Design review of a minibinder against a transcriptional regulator

The target is a transcriptional regulator, or possibly one domain of it: MTKDRKQALLQLLKEAPKALNGQSLAEHFHVTRQVIVQDIAILRADGAPILSTNRGYIYKQIDTNPYVHKLFKVKHEVEEIGQELLAIVDNGGHVQNTLIDHPVYGEIETLLKLSCRRDVQHFLEQVEHSDFRPLSELTDGIHYHLVEAETQQDLHYIEEALDQLGYLVKD

The starting design is a 68-residue minibinder: MTQEEKMELLERIAEDVAEYMGEEERRAIRRLMREVRELFNRSPEEFEQFLAFALMMLIGMIDKALAQ

Folding the sequences together gives this model.
């Protein structure tokens, strides 16, 4: 059962002395890495103090974190990144990272820390100054954002907005 | 992963992508990498944000090229 797997995953992370990567977890539970990413997102939403690192997932005791969080799996054209990020922050979300899970290059996390429209506009000014137009038609990669918000209702609004835009990847 | 390790990984990905691209795309990749290197030296926060964009683009490109 999915609930039993999530509980076993949590237990495994609690017992691990170091980070466990997503591929190793997927192999252990006989699922895809994407299922592991979703399981981690659900566990985090339930309050589990799981951090993503360059070496995988680690269970860390959290002293204080008043926000709820969810990992959203998304796919869109590079030119649509602004629409995606605005949909998140305009609905009360705080984008913490971008995570890319690649079979050759591994899991790669970058920190975004975007909390409002101004943050997104600053980010977009950086990328729009670059002369990337020859590259833009070649990309539509799957990636993930860890999003924090004050309430589960905010996360539901964010999910609905991403879904309406067609960016949400449903497994 | 340190920012230095992330920069090294991005450079490796850019080299891999360039092998599958034409001259116009290779020039754009070189411009992208020049900007990433400038941010790496100037601003850790802006480097991380731009890295998110650069990784999404380059990984998408090599995945598409390999599917052909």
């Amino acid at each position: 059962m999915t609930k039993d797997r999530k509980q076993a995953l949590l237990q495994l992370l609690k017992e691990a002395p170091k980070a466990l990567n997503g591929q190793s977890l997927a192999e252990h539970f006989h699922v895809t890495r994407q299922v592991i990413v979703q399981d981690i997102a659900i566990l985090r939403a339930d309050g589990a103090p799981i951090l993503s690192t360059n070496r995988g997932y680690i269970y860390k005791q959290i002293d204080t974190n008043p926000y709820v969080h969810k990992l959203f799996k998304v796919k869109h054209e590079v030119e649509e990144i602004g629409q995606e990020l605005l949909a998140i922050v305009d609905n009360g979300g705080h984008v913490q990272n971008t995570l890319i899970d690649h079979p050759v290059y591994g899991e790669i996390e970058t920190l975004l820390k975007l909390s409002c429209r101004r943050d997104v506009q600053h980010f977009l000014e950086q990328v729009e100054h670059s002369d990337f137009r020859p590259l833009s038609e070649l990309t539509d990669g799957i990636h993930y954002h860890l999003v924090e918000a004050e309430t589960q209702q905010d996360l539901h609004y964010i999910e609905e907005a991403l879904d309406q835009l067609g960016y949400l990847v449903k497994d | 992963m340190t920012q230095e390790e992330k920069m090294e990984l991005l450079e490796r990905i850019a080299e891999d992508v360039a092998e599958y691209m034409g001259e116009e795309e290779r020039r754009a990749i070189r411009r992208l990498m020049r900007e990433v290197r400038e941010l790496f030296n100037r601003s850790p926060e802006e480097f991380e944000q731009f890295l998110a964009f650069a990784l999404m683009m380059l990984i998408g490109m090599i995945d598409k090229a390999l599917a052909q």

All structures and binding outcomes described here are computed, and none has been measured.

As far as predicted binding goes, A28G/M56L is beneficial. In binder helix 3, Met56 lies against the target's Ile81 and His143, while its replacement lies against Ile100 and His143. Leucine may suit this largely nonpolar patch because it is hydrophobic and less flexible. In helix 2, Gly28 gives up most of alanine's contact with target Pro134 and Leu135, and binder Arg31 loses its salt bridge to target Asp131. Neither mutation can be credited alone, and both enter the working design.

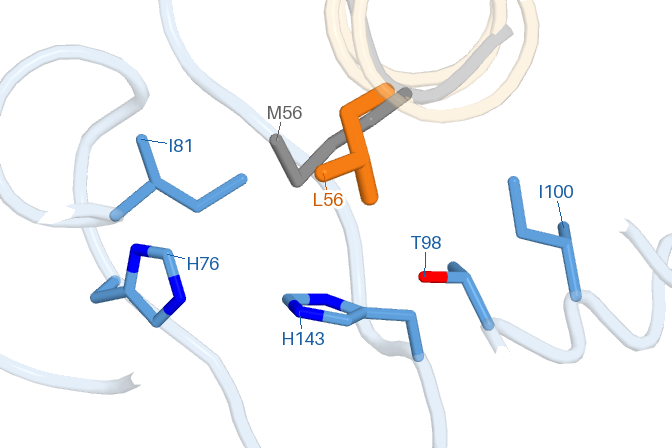
M56L beside target Ile81, Ile100 and His143, with the old side chain gray, the new one orange and target residues blue. These views use one predicted model apiece and draw its polar contacts as dashes; only those that persist from model to model count as bonds in the text.

Carrying L32I/Q49E, the binder is predicted to bind far more weakly than the working design. Binder Leu32, in helix 2, rests on target Phe132 and Leu135. Gln49, in helix 3, hydrogen bonds to the backbone of target Leu112 and touches Phe123. The variant cannot be placed reliably, but glutamate may be costly because it removes a hydrogen bond donor and brings charge to a nonpolar surface. Both mutations are dropped.

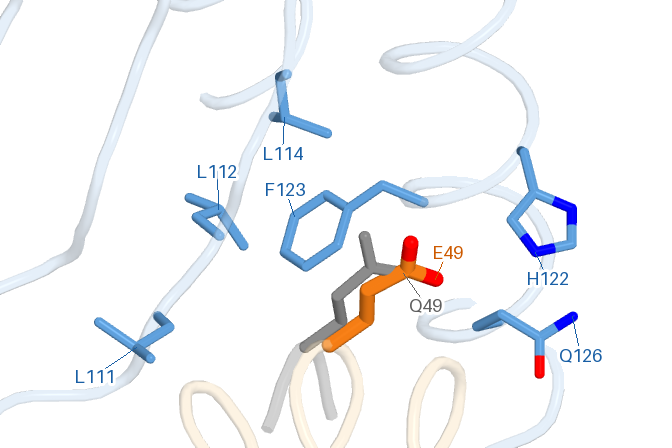
Q49E with target Leu112, Phe123 and Gln126.

In terms of modelled binding, L51K is a large step backward. Leu51 of binder helix 3 sits against target Thr110, and with lysine there no dependable complex emerges. This single mutation suggests that a modest-looking nonpolar contact can matter greatly, or that charge is poorly tolerated here. Leucine stays.

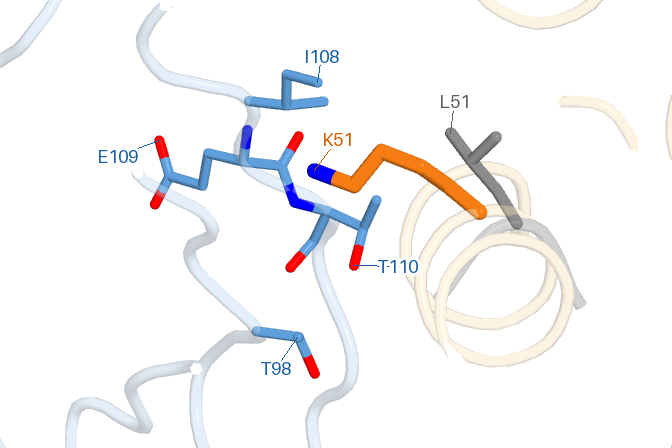
L51K, overlaid on the earlier pose, near target Ile108 and Thr110.

For the E35S/G60P/I62L variant, predicted binding improves. In binder helix 3, Gly60 only grazes target Thr139, whereas the proline ring meets Thr139 and Asp140. Binder Leu62 settles against target Tyr105, which isoleucine scarcely reaches, while position 35 in helix 2 stays peripheral. Closer packing late in helix 3 is a plausible cause, though no mutation is isolated. All three are carried forward.

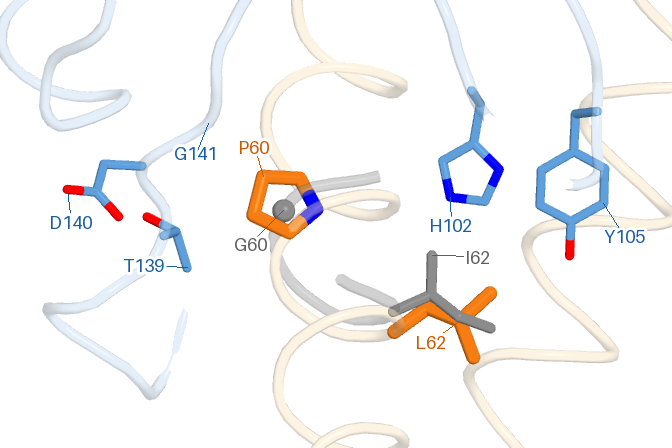
G60P/I62L with target Tyr105, Thr139 and Asp140.

As far as binding the target goes, L39A is computed to be beneficial. Leu39 in binder helix 2 brushes target Gln126, and alanine makes no lasting contact. Elsewhere, binder Glu46 now hydrogen bonds to that glutamine and binder Ile59 reaches target Tyr105, although some other packing is lost. The benefit seems indirect, perhaps because a smaller side chain lets the helices resettle. Ala39 joins the working design.

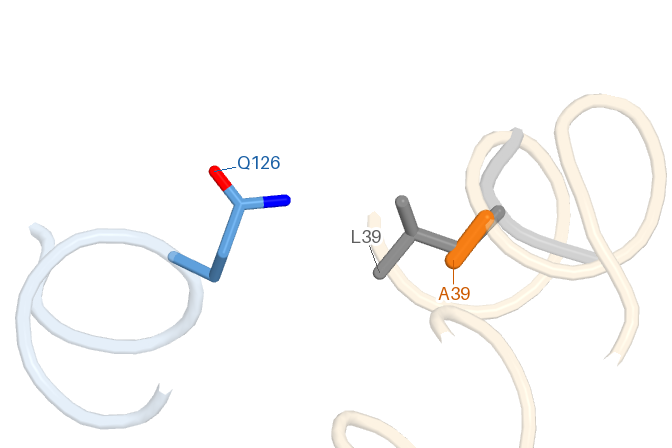
L39A beside target Gln126.

With D16F/G28Y/P60R, the binder is expected to be severely impaired in binding. In helix 1, Phe16 cannot make aspartate's hydrogen bond to target Tyr105. Binder Tyr28 gains hydrogen bonds to the target backbone at Phe132 and Arg133, and Arg60 does so at His76 and Gly141, but binder Met57 and Met61 both leave target Leu135. The new polar contacts apparently fail to repay these losses, and the variant is set aside.

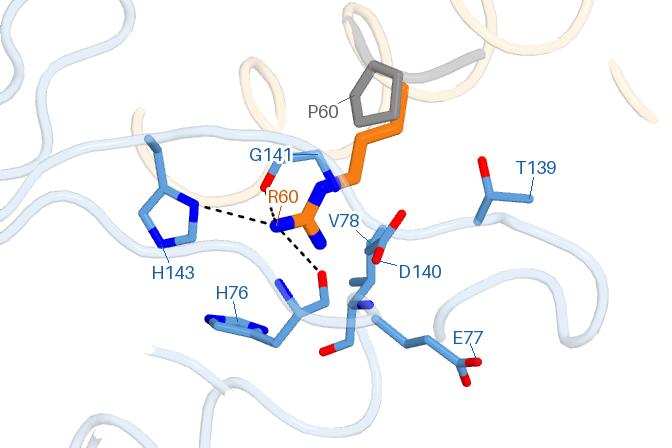
P60R among target His76, Val78, Asp140, Gly141 and His143.

In predicted binding, G28A/L56Q/P60G falls far behind the working design and is not kept. Two mutations restore starting residues, one of them removing the proline that rests on the target's Thr139 to Gly141 stretch. The third puts an amide where binder Leu56 meets target Ile81, Thr98 and His143. Lost nonpolar packing is a reasonable explanation, but there is no trustworthy structure to confirm it.

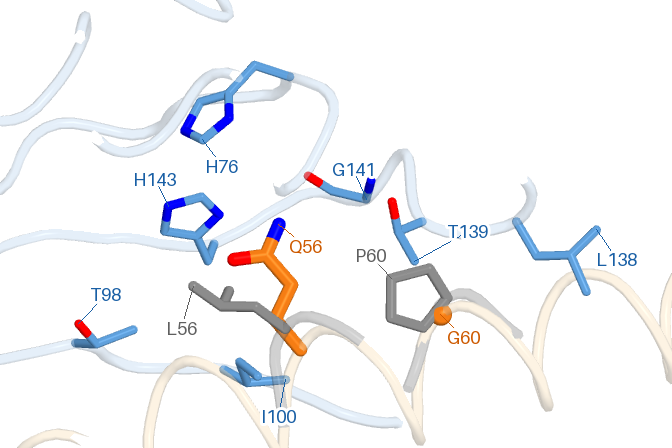
L56Q/P60G, overlaid on the earlier pose, near target Thr98, Thr139, Gly141 and His143.

For the L32F/E48D/M61I variant, modelled binding deteriorates. Binder residue 32 trades target Phe132 and Leu135 for His129, and residue 61 in helix 3 moves from target Leu135 to Pro134. Also in helix 3, the shorter Asp48 still touches target Leu111 but loses glutamate's hydrogen bond to its backbone. Binder Phe53 and Met57 shed hydrophobic contacts too, suggesting that the disturbance reaches the center of the interface. The working design stands.

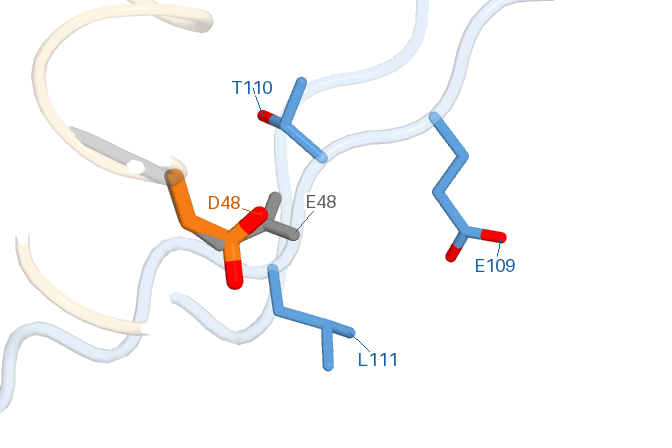
E48D with target Glu109, Thr110 and Leu111.

As far as computed binding goes, D16L/F50S/L51N is strongly detrimental, leaving the binder's placement uncertain. It removes binder Asp16, which hydrogen bonds to target Tyr105, and makes two hydrophobic helix 3 residues polar: Phe50, which covers target Gln126 and Val127, and Leu51, which meets target Thr110. Any of these could be responsible, and none is retained.

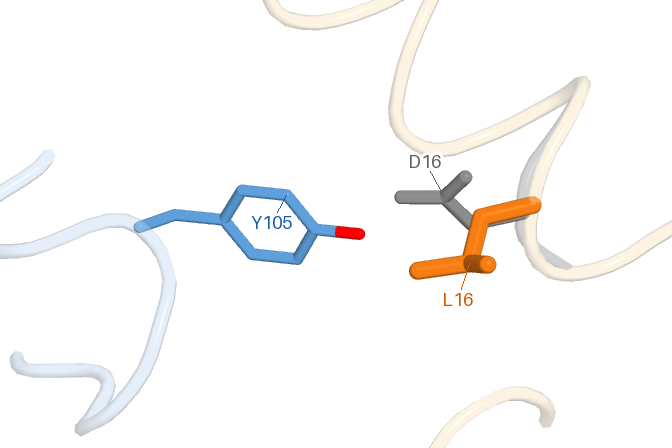
D16L, overlaid on the earlier pose, beside target Tyr105.

Carrying L51E/L56A, the binder is greatly impaired in predicted binding, so both leucines stay. Glutamate puts charge at the contact with target Thr110, and alanine is probably too short to replace Leu56 against target Ile81, Thr98 and His143. No reliable complex is obtained, as in the earlier variants that replace either leucine.

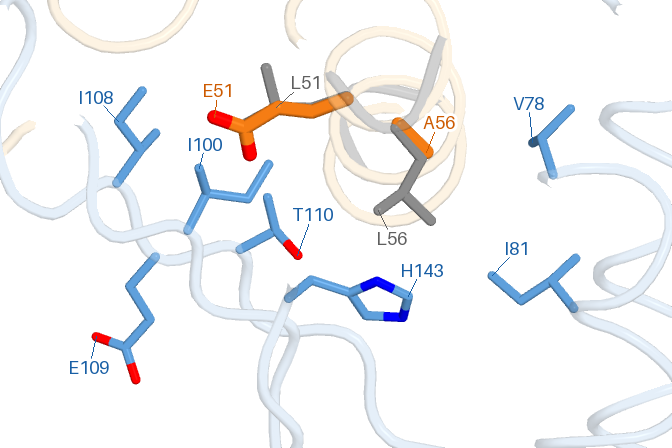
L51E/L56A, overlaid on the earlier pose, near target Ile81, Thr110 and His143.

In terms of expected binding, G28E/F50M/D63R is a step backward. Binder Glu28 gains a salt bridge to target Arg133, but Arg63, late in helix 3, loses aspartate's hydrogen bond to target His102. Binder Met50 keeps only Gln126 of phenylalanine's target partners. The binder also loses the Glu46 hydrogen bond to target Gln126 and the Met57 contact with target Leu135. These losses appear to outweigh the salt bridge, and the variant is discarded.

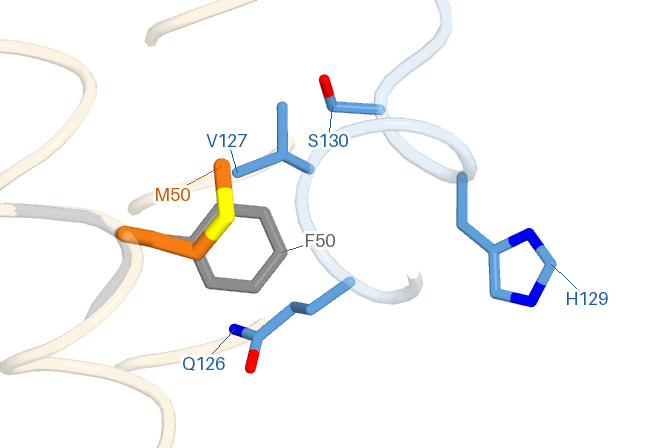
F50M with target Gln126, Val127 and Ser130.

For the E48R/L62V variant, predicted binding deteriorates sharply, and neither mutation is kept. Arginine reverses the charge of binder Glu48, which hydrogen bonds to the backbone of target Leu111, and valine shortens the side chain that reaches target Tyr105. Both contacts may suffer, but the modelled arrangement is too uncertain to tell.

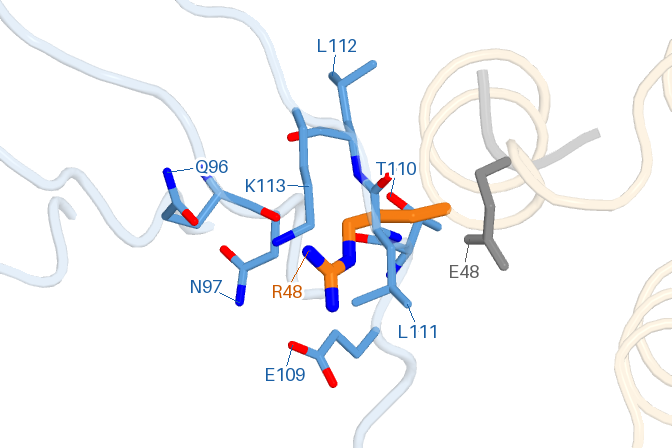
E48R, overlaid on the earlier pose, near target Glu109, Leu111 and Lys113.

As far as modelled binding goes, E24R/E46A/F50M is beneficial. Binder Ala46, in helix 3, gives up a hydrogen bond to target Gln126, but binder Arg42 and Gln49 now bond to it instead. Met50 preserves phenylalanine's contacts with target Gln126 and Val127, and Arg24 in helix 2 loses only a glancing touch on target Pro134. The rearranged hydrogen bonds may explain the gain. Because F50M also appears in a poorer variant, its own effect is unclear. All three enter the working design.

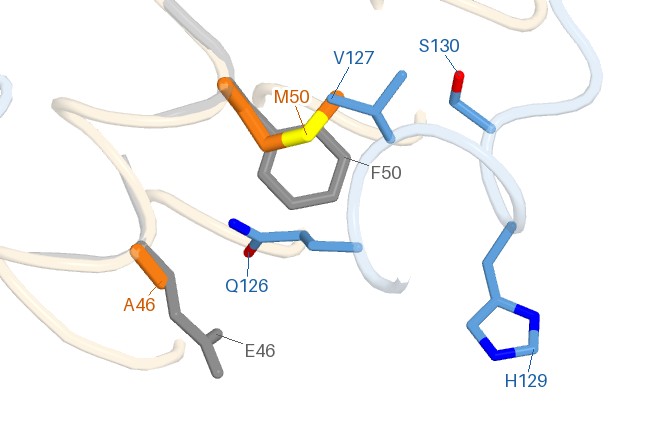
E46A/F50M with target Gln126, Val127 and Ser130.

With M50Q, the binder is predicted to bind less well than the working design. Glutamine hydrogen bonds to the backbone of target Gln126 but gives up methionine's packing against Gln126 and Val127. Binder Gln49 also loses its bond to target Gln126. Nonpolar coverage seems worth more here than the new polar contact, and Met50 remains.

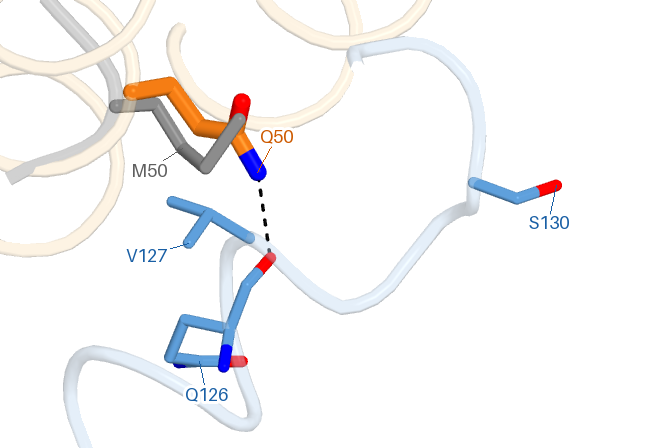
M50Q beside target Gln126, Val127 and Ser130.

In terms of computed binding, E25N/A52N/L62R is a major setback and is not adopted. Binder Glu25, in helix 2, hardly reaches target Leu135, so the other mutations are likelier causes. Asparagine may crowd the space that Ala52 of helix 3 occupies against target Thr110 and Leu112, while arginine replaces the leucine on target Tyr105. Without a dependable complex, these remain inferences.

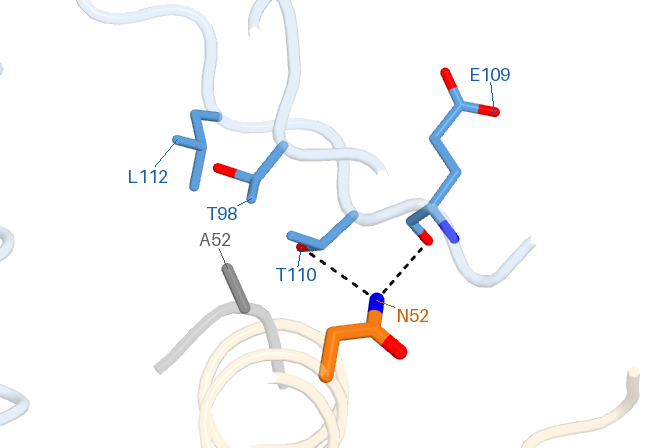
A52N with target Thr98, Thr110 and Leu112.

For the A46S/M61G/L62I variant, expected binding falls steeply, and no well-defined binding mode is found. Glycine removes the binder side chain that lies on target Leu135 and may destabilize helix 3. Position 62 returns to the isoleucine that earlier only skims target Tyr105, while position 46 has little contact to lose. The working design is unchanged.

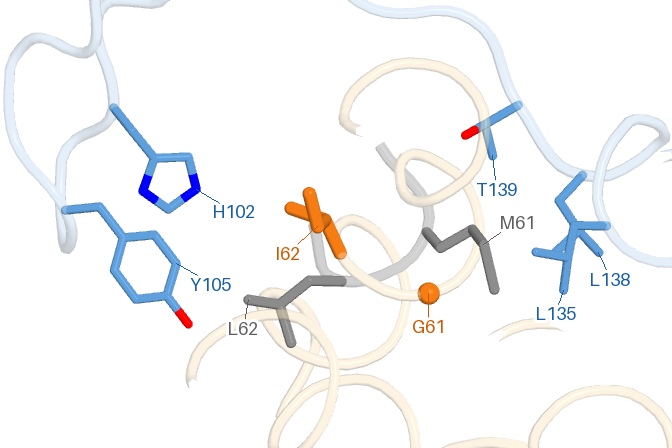
M61G/L62I, overlaid on the earlier pose, near target Tyr105 and Leu135.

As far as predicted binding goes, I13V/S35T/K64Y is detrimental. Binder Val13, in helix 1, still meets target Tyr105, and Thr35 still meets target Ser130. Tyr64, near the end of helix 3, engages target Leu138 more than lysine does. Binder Ile59 loses touch with target Tyr105, but otherwise the contacts do not explain the decline. The mutations are dropped.

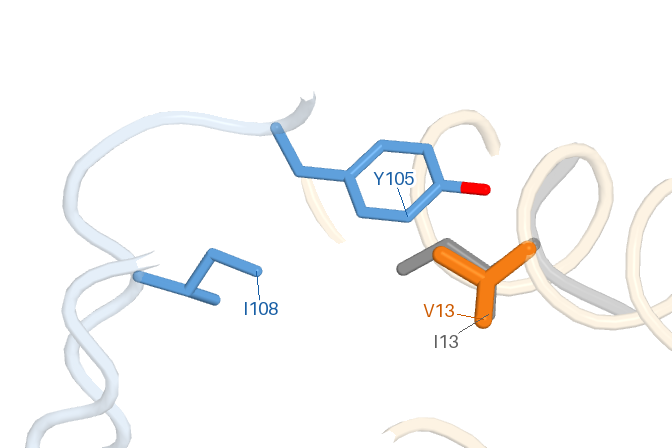
I13V beside target Tyr105 and Ile108.

Carrying L56Q, the binder is far weaker in modelled binding than the working design and cannot be positioned with confidence. Binder Leu56 rests on target Ile81 and His143, and burying a similarly sized amide there probably carries a desolvation cost. Tested alone, this mutation is enough for a large predicted loss, so leucine is retained.

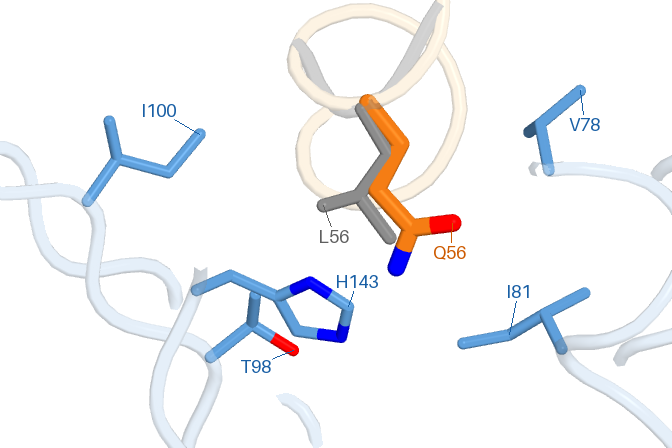
L56Q, overlaid on the earlier pose, near target Ile81, Ile100 and His143.

The best design overall carries E24R/A28G/E35S/L39A/E46A/F50M/M56L/G60P/I62L. It has a confidently modelled interface and is predicted to bind far better than the start. Its sequence is: MTQEEKMELLERIAEDVAEYMGERERRGIRRLMRSVREAFNRSPEAFEQMLAFALLMLIPMLDKALAQ

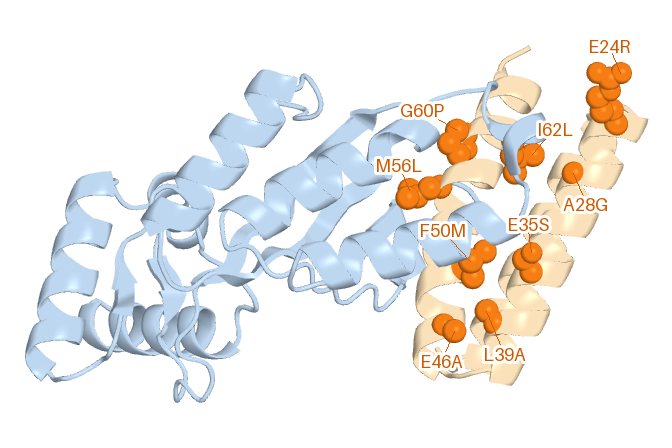
The whole final complex, with the target pale blue, the binder pale orange and side chains that differ from the start as orange spheres.

The predictions favor a binder whose helix 3 presents a continuous hydrophobic face. Single mutations give the clearest support for leucine at 51 against target Thr110, leucine at 56 against target Ile81 and His143, and a nonpolar residue at 50 over target Gln126 and Val127. Binder Phe53 and Met57 cover target Val78 and Phe132, though neither is varied. Combined mutations suggest keeping a small Ala52, Pro60 against the target's Thr139 to Gly141 stretch, Met61 on target Leu135 and Leu62 on target Tyr105.

Around that face, the favored design places hydrogen bonding side chains: binder Lys6 and Glu48 to the target backbone at Glu109 and Leu111, Asp16 to target Tyr105, Asp63 to target His102, and Arg42 and Gln49 to target Gln126. Alanine is preferred over leucine at binder position 39. The predictions argue against charged or polar replacements at binder positions 50, 51 and 56, and against new hydrogen bonds or salt bridges that come at the expense of hydrophobic packing.